Designing a nanobody against Kosmotoga NADH dehydrogenase

A tyrosine on a strand is the only aromatic residue of this site on NADH dehydrogenase from Kosmotoga. Beside it lie an acidic loop and a helix bearing both hydrophobic and acidic side chains. Every structure and binding verdict here comes from computation, not from experiment.

Target sequence: MKVKICVGTMCHLMGSSEVLYMAHEIASKSKNIEIEACTCLDHCHLGKKPPIVEIDGKVYEEVTPEILKELLEAVK

Starting nanobody: QVQLVESGGGLVQPGGSLRLSCAASGSISFILRDGWYRQAPGEQRESVASMNFEGSTTYADSVKGRFTISRDNAKNTVALQMNSLKPEDTAVYYCHARIVSSGRADNYWGQGTQVTVSS

Computed backbone of the complex, before any changes:
């Protein structure tokens, strides 16, 4: 599973650093999860609501740290 | 404001089939999980079938092999195909979904639909 977390300027203002921290905490407990930080150059599309996360090629909007934890824990 | 609306309940003879449908409307970012619960008179509400955001399913032991959950993400609908119905399946069936909207994950419930299995 590959998880890309947007860390562009708008996503940073909306808390992407906490999202990235949560992602790394969960991935340290699971070998099948890869975490990558990305900028808007990786298709952070206009009109999407931060924080933005891509999981296995699918984009999810409004992914707070608590929501990301719930998403990634459901995959185990 | 997110709303869930069930349909498809009714009266059926033992061995019959019904298909329940639940439509989600409103401002939805994505669905974390959804599914079906049921409650018979005097009983606690119990999970019947659920599906997570990846499409992984979980069924109660009492319905495995008889019930099938499915989702149409384009229409934000989840359905429960109920085959080989038994009198003990008689209950009010509730659609449930945990939905991300406006930066929050919240639980939503439908109003319930009656399923009665009787000869």
């Amino acid at each position: 599973m590959k998880v890309k977390i947007c860390v562009g300027t708008m996503c940073h203002l909306m808390g992407s650093s906490e999202v990235l921290y949560m992602a790394h905490e969960i991935a340290s407990k699971s070998k099948n999860i890869e975490i990558e930080a990305c900028t808007c150059l990786d298709h952070c599309h206009l009109g999407k609501k931060p924080p933005i996360v891509e999981i296995d090629g699918k984009v999810y909007e409004e992914v707070t740290p608590e929501i990301l934890k719930e998403l990634l824990e459901a995959v185990k | 404001q997110v709303q869930l609306v069930e349909s498809g309940g009714g009266l059926v003879q033992p061995g019959g089939s019904l298909r329940l449908s639940c439509a989600a409307s409103g401002s939805i970012s994505f669905i974390l999980r959804d599914g079906w619960y049921r409650q018979a008179p005097g009983e606690q509400r119990e999970s019947v079938a659920s599906m997570n955001f990846e499409g992984s399913t979980t069924y109660a032991d009492s319905v495995k092999g008889r019930f099938t959950i499915s989702r149409d993400n384009a229409k934000n609908t989840v359905a429960l195909q109920m085959n080989s119905l038994k009198p003990e399946d008689t209950a009010v069936y509730y659609c449930h979904a945990r939905i991300v909207s406006s930066g929050r994950a919240d639980n939503y419930w439908g109003q319930g639909t009656q399923v009665t299995v009787s000869s």

Numbering runs sequentially along each chain, not by an antibody scheme. Each mutant alters the binder and is compared with the incumbent, the best design so far.

The binder's Phe53, in CDR2, rests against target Tyr60, Leu71 and Val75, while its Val100, in CDR3, meets target Ile67. Is F53W+V100I likely to hurt the interaction?

Result: Yes, it is predicted to hurt badly. No reliable bound arrangement emerges. Both side chains grow, so crowding is plausible, though neither can be blamed alone.

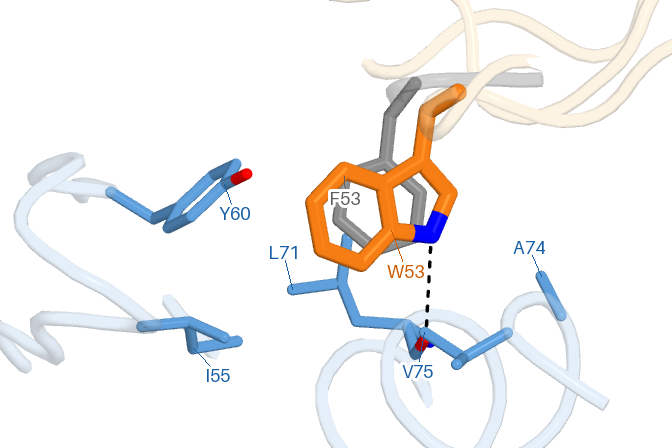
F53W near target Tyr60, Leu71 and Val75, with the old side chain gray, the new one orange and target residues blue. These views use one predicted model apiece and draw its polar contacts as dashes; the text counts only contacts that most of the models share.

In CDR3, Arg98 forms a salt bridge with target Glu70, and the backbone of Ser102 hydrogen-bonds to target Glu62. Does R98H+S102N send binding up, down or leave it flat?

Result: Far down, by prediction. The nanobody finds no convincing placement. Histidine, short and mostly neutral, probably cannot replace the salt bridge.

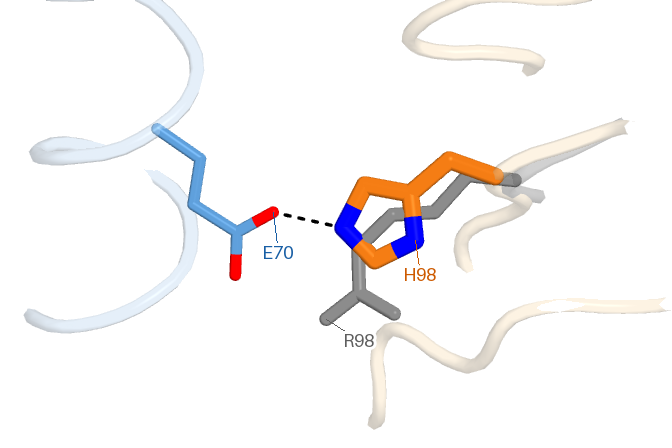
R98H beside target Glu70.

Near Ser102 and its backbone bond, binder Ala105 only grazes target Ile67 and Glu70. Is S102P+A105L harmful or helpful?

Result: Very harmful, the prediction suggests. The complex becomes uncertain. Proline has no amide hydrogen to offer target Glu62, and leucine may add unwelcome bulk.

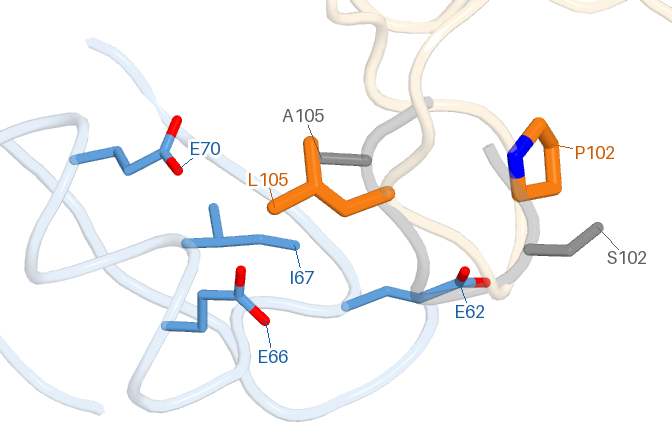
S102P+A105L with target Glu62, Ile67 and Glu70.

The binder's Glu54 sits near the similarly charged target Asp56. Is E54L+S102G, which also alters the serine bonded to target Glu62, predicted to strengthen or weaken binding?

Result: Neither; predicted binding stays about the same, and the starting design remains. Leu54 meets target Val75, and Gly102 keeps the backbone bond, which evidently needs no serine side chain.

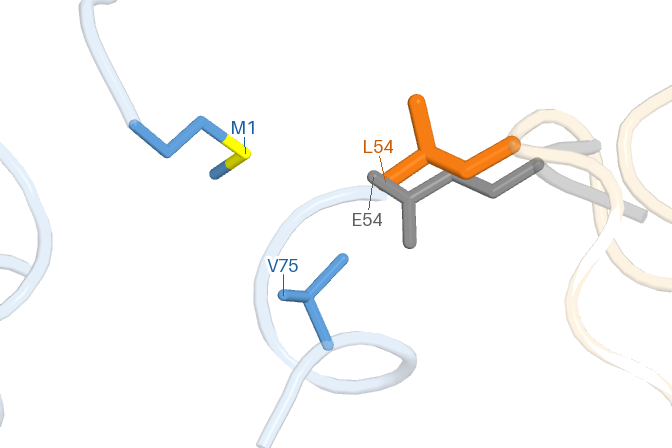
E54L with target Met1 and Val75.

Binder Asn52 skims target Ala74, and the backbone of Gly103 bonds to target Glu62. Does N52Y+G103Y hold the target more tightly?

Result: Seemingly yes; its predicted grip tightens, and it becomes the incumbent. Tyr52 lies against target Ala74. Tyr103 keeps the backbone bond, covers target Glu62 and Thr64, and hydrogen-bonds to the backbone of target Pro50. Elsewhere, binder Leu32 gains contact with target Glu70, and Glu54 no longer sits close to target Asp56. Both rings plausibly cover surface that the smaller residues leave bare.

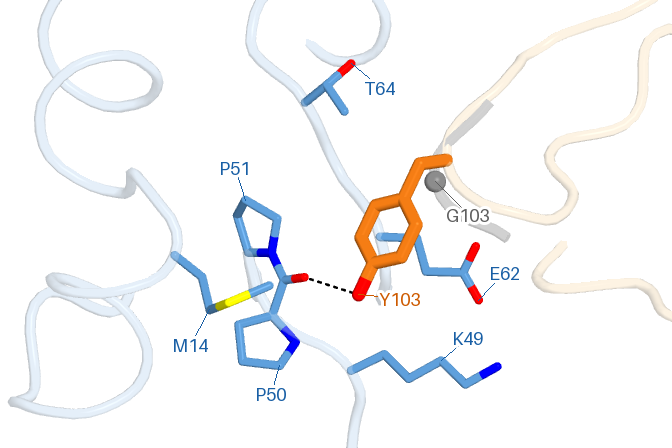
G103Y with target Pro50, Glu62 and Thr64.

In CDR1, Phe30 nestles against target Tyr60, Val63 and Leu71, while in CDR2 Tyr52 covers target Ala74. Where does F30Y+Y52D land relative to the incumbent?

Result: Below it in predicted binding. Tyr30 keeps target Tyr60 and bonds to the backbone of target Glu61, but gives up the other two contacts. Asp52 hardly reaches target Ala74, and Glu54 is again near target Asp56. Lost packing and extra negative charge at an acidic site may explain the drop.

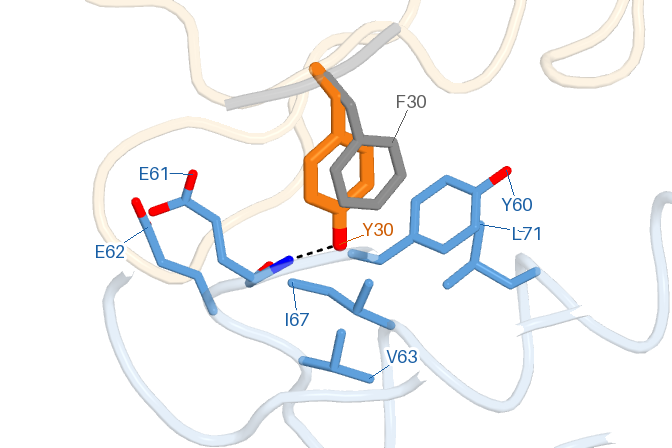
F30Y with target Tyr60, Glu61, Val63 and Leu71.

Binder Val100 leans on target Ile67, which Ala105 only brushes. Is V100K+A105V likely to hurt the interaction?

Result: Yes, it is expected to. Both new residues touch target Ile67, and Lys100 adds a salt bridge to target Glu62 and a bond to the Glu61 backbone. However, binder Ser29 and Ser102 lose their hydrogen bonds, and Phe30 loses target Val63. The new contacts seem to cost more than they bring.

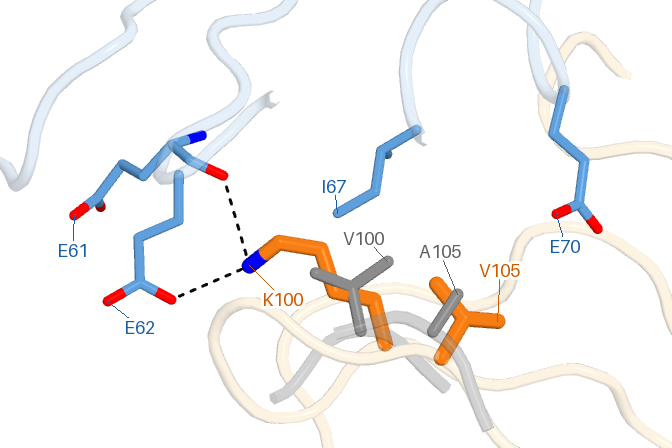
V100K+A105V with target Glu61, Glu62 and Ile67.

Binder Arg98 pairs with target Glu70, and Tyr103 spans target Pro50, Glu62 and Thr64. Up, down or flat: how does R98K+Y103R affect binding?

Result: Down, as computed. Lys98 preserves the salt bridge, and Arg103 keeps the tyrosine's contacts except the backbone bond to target Glu62. That loss may matter, as may lysine's shorter reach.

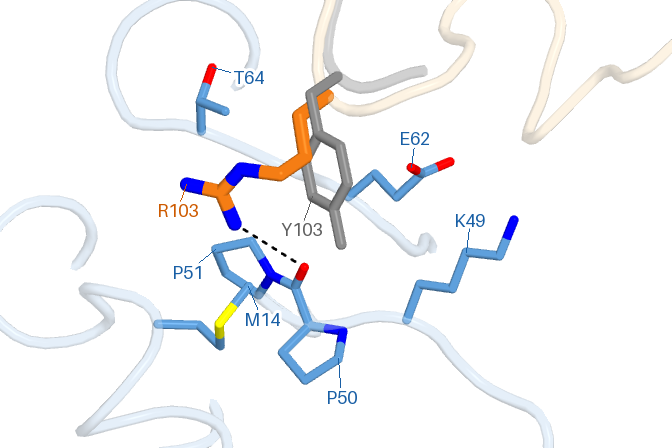
Y103R with target Pro50, Glu62 and Thr64.

Binder Phe30 contacts target Tyr60, Val63 and Leu71, whereas Glu54 now just grazes target Val75. Is F30H+E54Y harmful or helpful?

Result: Apparently very harmful to modelled binding. His30 contacts target Tyr60 and Glu61, bonding to the latter's backbone, but leaves Val63 and Leu71. Tyr54 adds little. Binder Arg33 loses its salt bridge to target Glu70, and Tyr103 loses target Thr64, suggesting a disturbance across the interface.

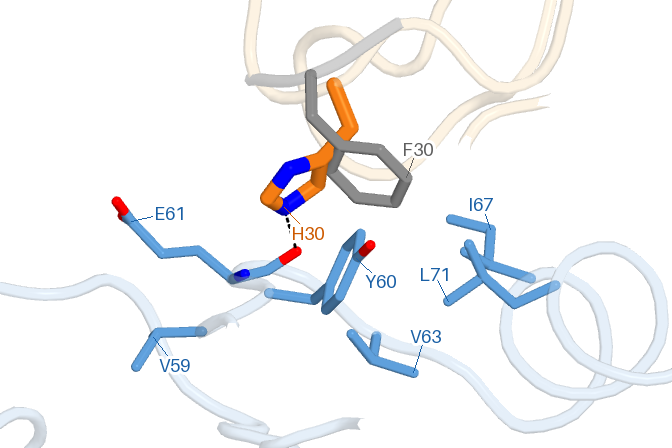
F30H with target Tyr60, Glu61, Val63 and Leu71.

The binder's Ser29 hydrogen-bonds to the backbone of target Glu61, and its Val100 sits on target Ile67. Is S29N+V100Y predicted to strengthen or weaken binding?

Result: Predicted to weaken it greatly. With no dependable complex to inspect, one guess is that tyrosine overfills the valine's space.

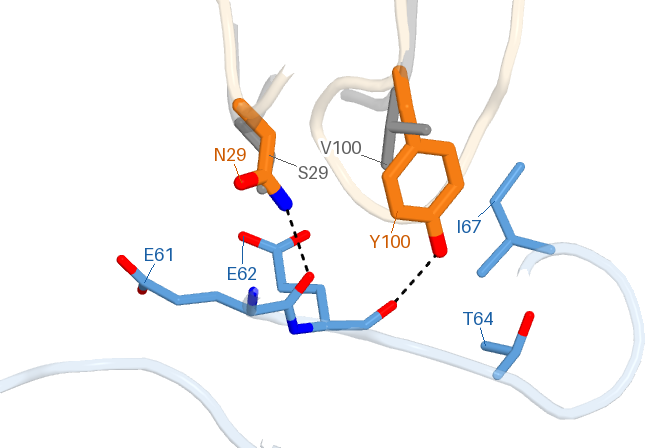
S29N+V100Y with target Glu61, Glu62 and Ile67.

Binder Arg33 pairs with target Glu70, and Phe53 now touches target Ile55 as well as Tyr60, Leu71 and Val75. Does R33G+F53Y hold on more tightly?

Result: Seemingly not; its predicted grip loosens sharply. No clear binding mode survives. Glycine may make CDR1 too flexible, or the added hydroxyl may fit poorly among hydrophobic neighbours.

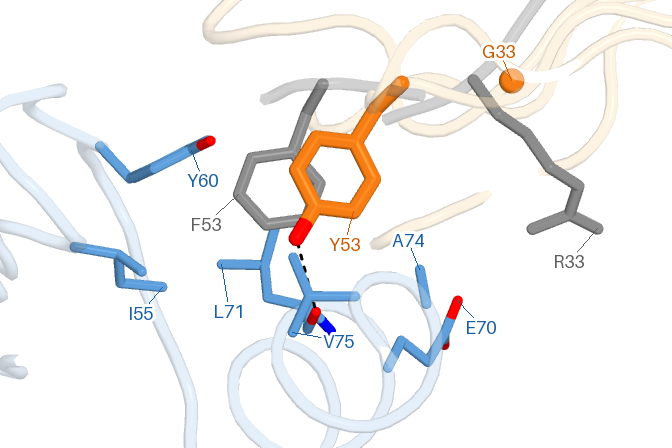
R33G+F53Y with target Tyr60, Glu70, Leu71 and Val75.

Binder Glu54 has only a glancing contact with target Val75, while Arg98 lies along target Glu70 and pairs with its charge. Where does E54M+R98D land relative to the incumbent?

Result: Far below it, by prediction. Its placement is unreliable, probably because aspartate turns attraction to target Glu70 into repulsion, although the methionine is not tested separately.

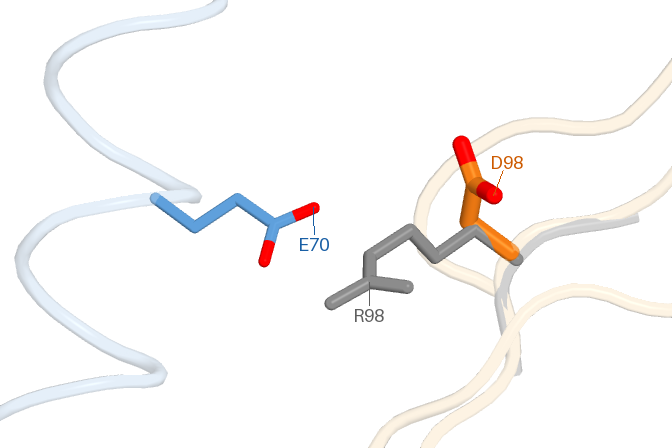
R98D beside target Glu70, superimposed on the earlier design's pose.

Binder Tyr52 rests on target Ala74, and Arg104 scarcely reaches target Ile67. Is Y52R+R104K likely to hurt the interaction?

Result: No, the predicted interaction stays about the same, and the incumbent is kept. Arg52 still covers target Ala74 and Lys104 stays peripheral, though Phe53 loses target Val75. Arginine's long chain may stand in for the ring.

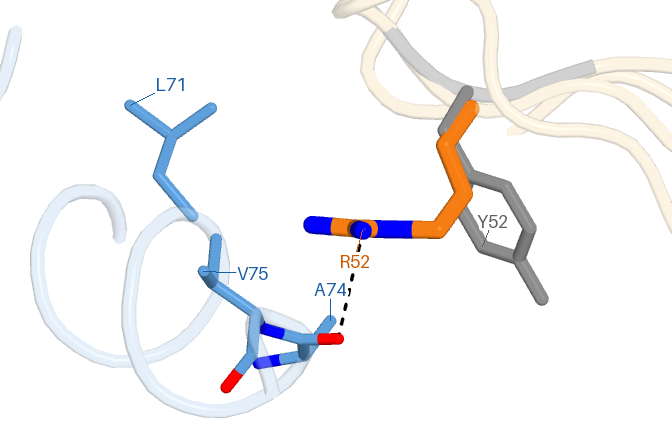
Y52R with target Leu71, Ala74 and Val75.

Binder Phe53 occupies the hydrophobic patch around target Tyr60 and Leu71, and Arg98 holds target Glu70. Is binding up, down or flat with F53R+R98Q?

Result: Steeply down in the prediction. No trustworthy complex forms. Putting a charge in that patch while removing a salt bridge could hurt at both positions.

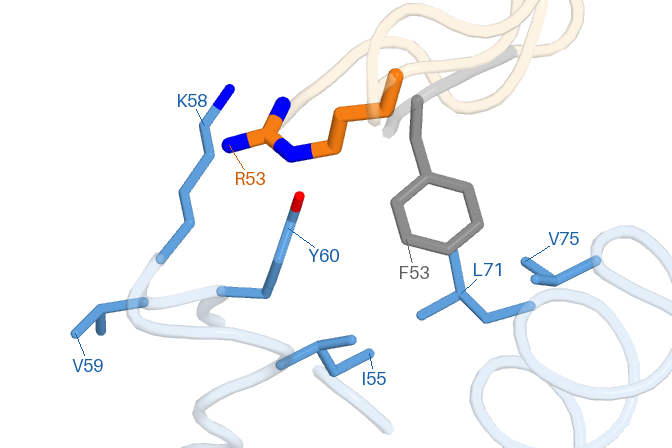
F53R near target Ile55, Tyr60, Leu71 and Val75, superimposed on the earlier design's pose.

The binder's Phe30 and Phe53 both press on target Tyr60 and Leu71. Is F30Y+F53H harmful or helpful?

Result: Helpful, the prediction suggests, and this mutant becomes the incumbent. His53 stays against both target residues while hydrogen-bonding to Tyr60, to the Leu71 backbone and, through its own backbone, to target Lys58. Tyr30 lies on target Tyr60 and Glu61 and bonds to the Glu61 backbone, as binder Ser29 switches to target Glu62. These rings seem to satisfy polar groups while retaining packing. Because F30Y loses when paired with Y52D, its partner appears to matter.

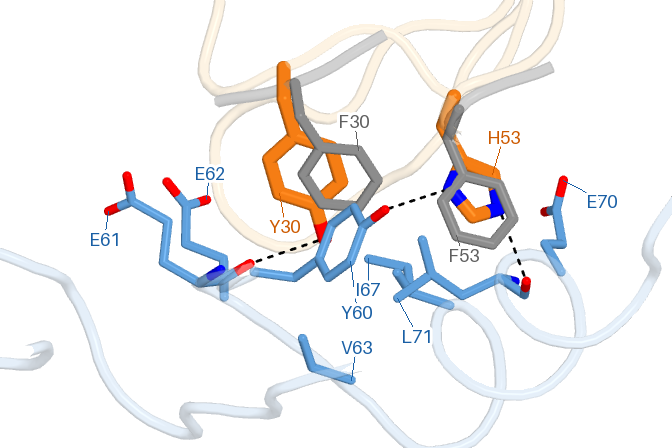
F30Y+F53H with target Tyr60, Glu61, Glu62 and Leu71.

Binder Thr58 brushes target Val75, and Ser102 retains its backbone bond to target Glu62. Is T58M+S102H predicted to strengthen or weaken binding?

Result: Neither; predicted binding is similar, so the changes are not kept. Met58 makes no lasting contact, and His102 preserves the bond, again suggesting that the backbone does the work there.

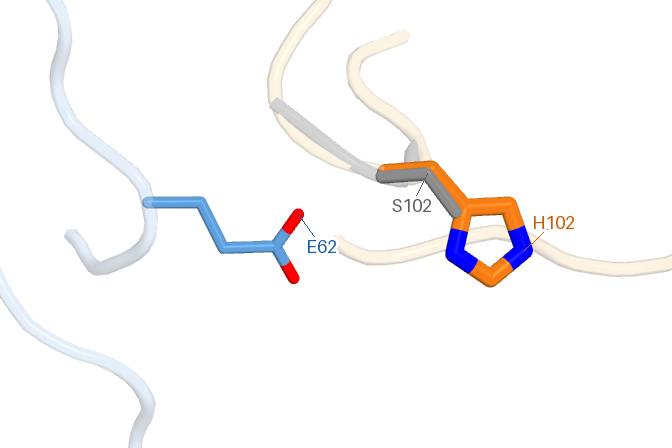
S102H beside target Glu62.

Binder Arg33 has its salt bridge to target Glu70, while Glu54 skims target Ala74 and Val75. Does R33Y+E54L hold the target more tightly?

Result: Seemingly yes; computed binding improves, and both changes carry forward. Tyr33 gives up the bridge and only grazes target Ala74, but Leu54 settles against target Lys58, and His53 gains contact with target Ala74. Better CDR2 packing may outweigh the lost charge pair. E54L brings no gain alongside S102G, so it cannot simply take the credit.

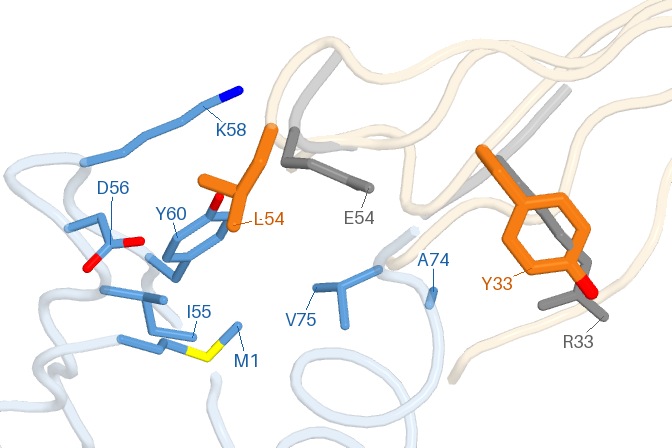
R33Y+E54L with target Asp56, Lys58, Ala74 and Val75.

Binder Leu32 lies against target Glu70 and Leu71 on the helix, and Tyr52 against target Ala74. Where does L32W+Y52M land relative to the incumbent?

Result: Far below it in predicted binding. The bound arrangement is unresolved. Tryptophan may be too bulky against the helix, though the methionine could contribute.

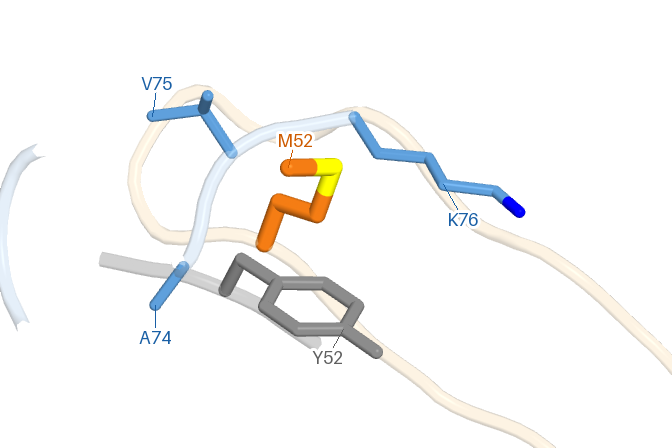
Y52M near target Ala74, Val75 and Lys76, superimposed on the earlier design's pose.

Binder Tyr30 engages target Tyr60 and Glu61, and Leu54 leans on target Lys58. Is Y30V+L54V likely to hurt the interaction?

Result: Yes, severely, according to the prediction. The nanobody has no settled position. Both valines probably fall short of their partners, and Val30 has no hydroxyl to offer the target backbone.

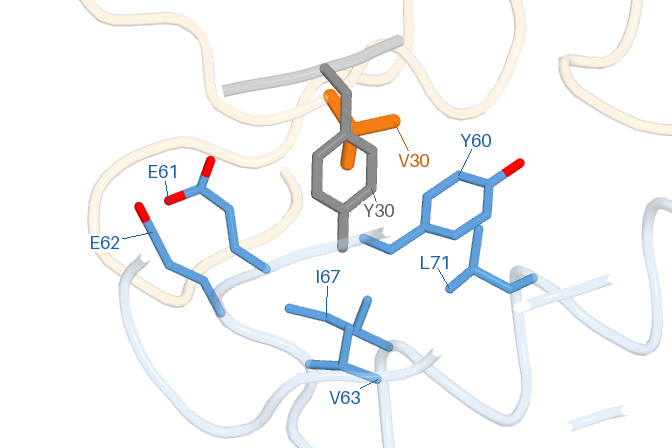
Y30V with target Tyr60, Glu61, Val63 and Leu71.

The best design overall is F30Y+R33Y+N52Y+F53H+E54L+G103Y. It has a confidently modelled interface and is predicted to bind far better than the starting nanobody.

Final sequence: QVQLVESGGGLVQPGGSLRLSCAASGSISYILYDGWYRQAPGEQRESVASMYHLGSTTYADSVKGRFTISRDNAKNTVALQMNSLKPEDTAVYYCHARIVSSYRADNYWGQGTQVTVSS

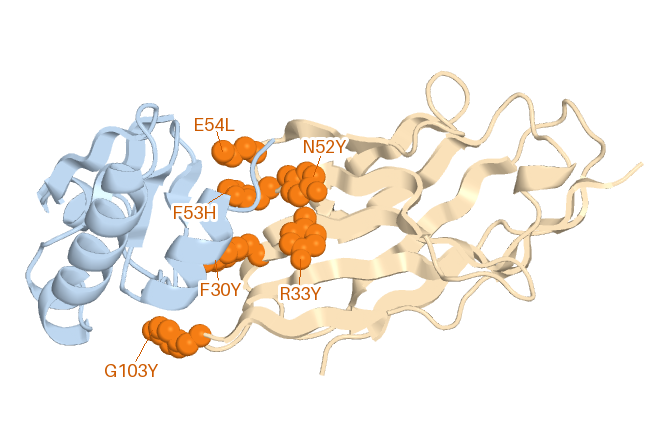
The whole final complex, with the target pale blue, the binder pale orange and side chains that differ from the start as orange spheres.

What does this target want from a binder? Since the changes come in pairs, preferences at single positions are inferences. The predictions favor rings that both pack and hydrogen-bond around target Tyr60: binder Tyr30 reaches the backbone of target Glu61, and His53 ends up bonding to the backbones of target Leu71 and Ala74. They also favor binder Tyr103 across target Pro50, Glu62 and Thr64, and tyrosine or arginine at binder position 52 over target Ala74. Along the helix, they favor Arg98 paired with target Glu70, and the modest hydrophobic side chains of Leu32 and Val100 on target Leu71 and Ile67.

Binder Tyr33 and Leu54 together are preferred to the original charged residues, and position 102 accepts serine, glycine or histidine with its backbone bond intact. The predictions disfavor mutants that remove the positive charge at binder position 98, enlarge 32 or 100, put proline at 102, drop the ring at 30, or place anything larger than phenylalanine at 53.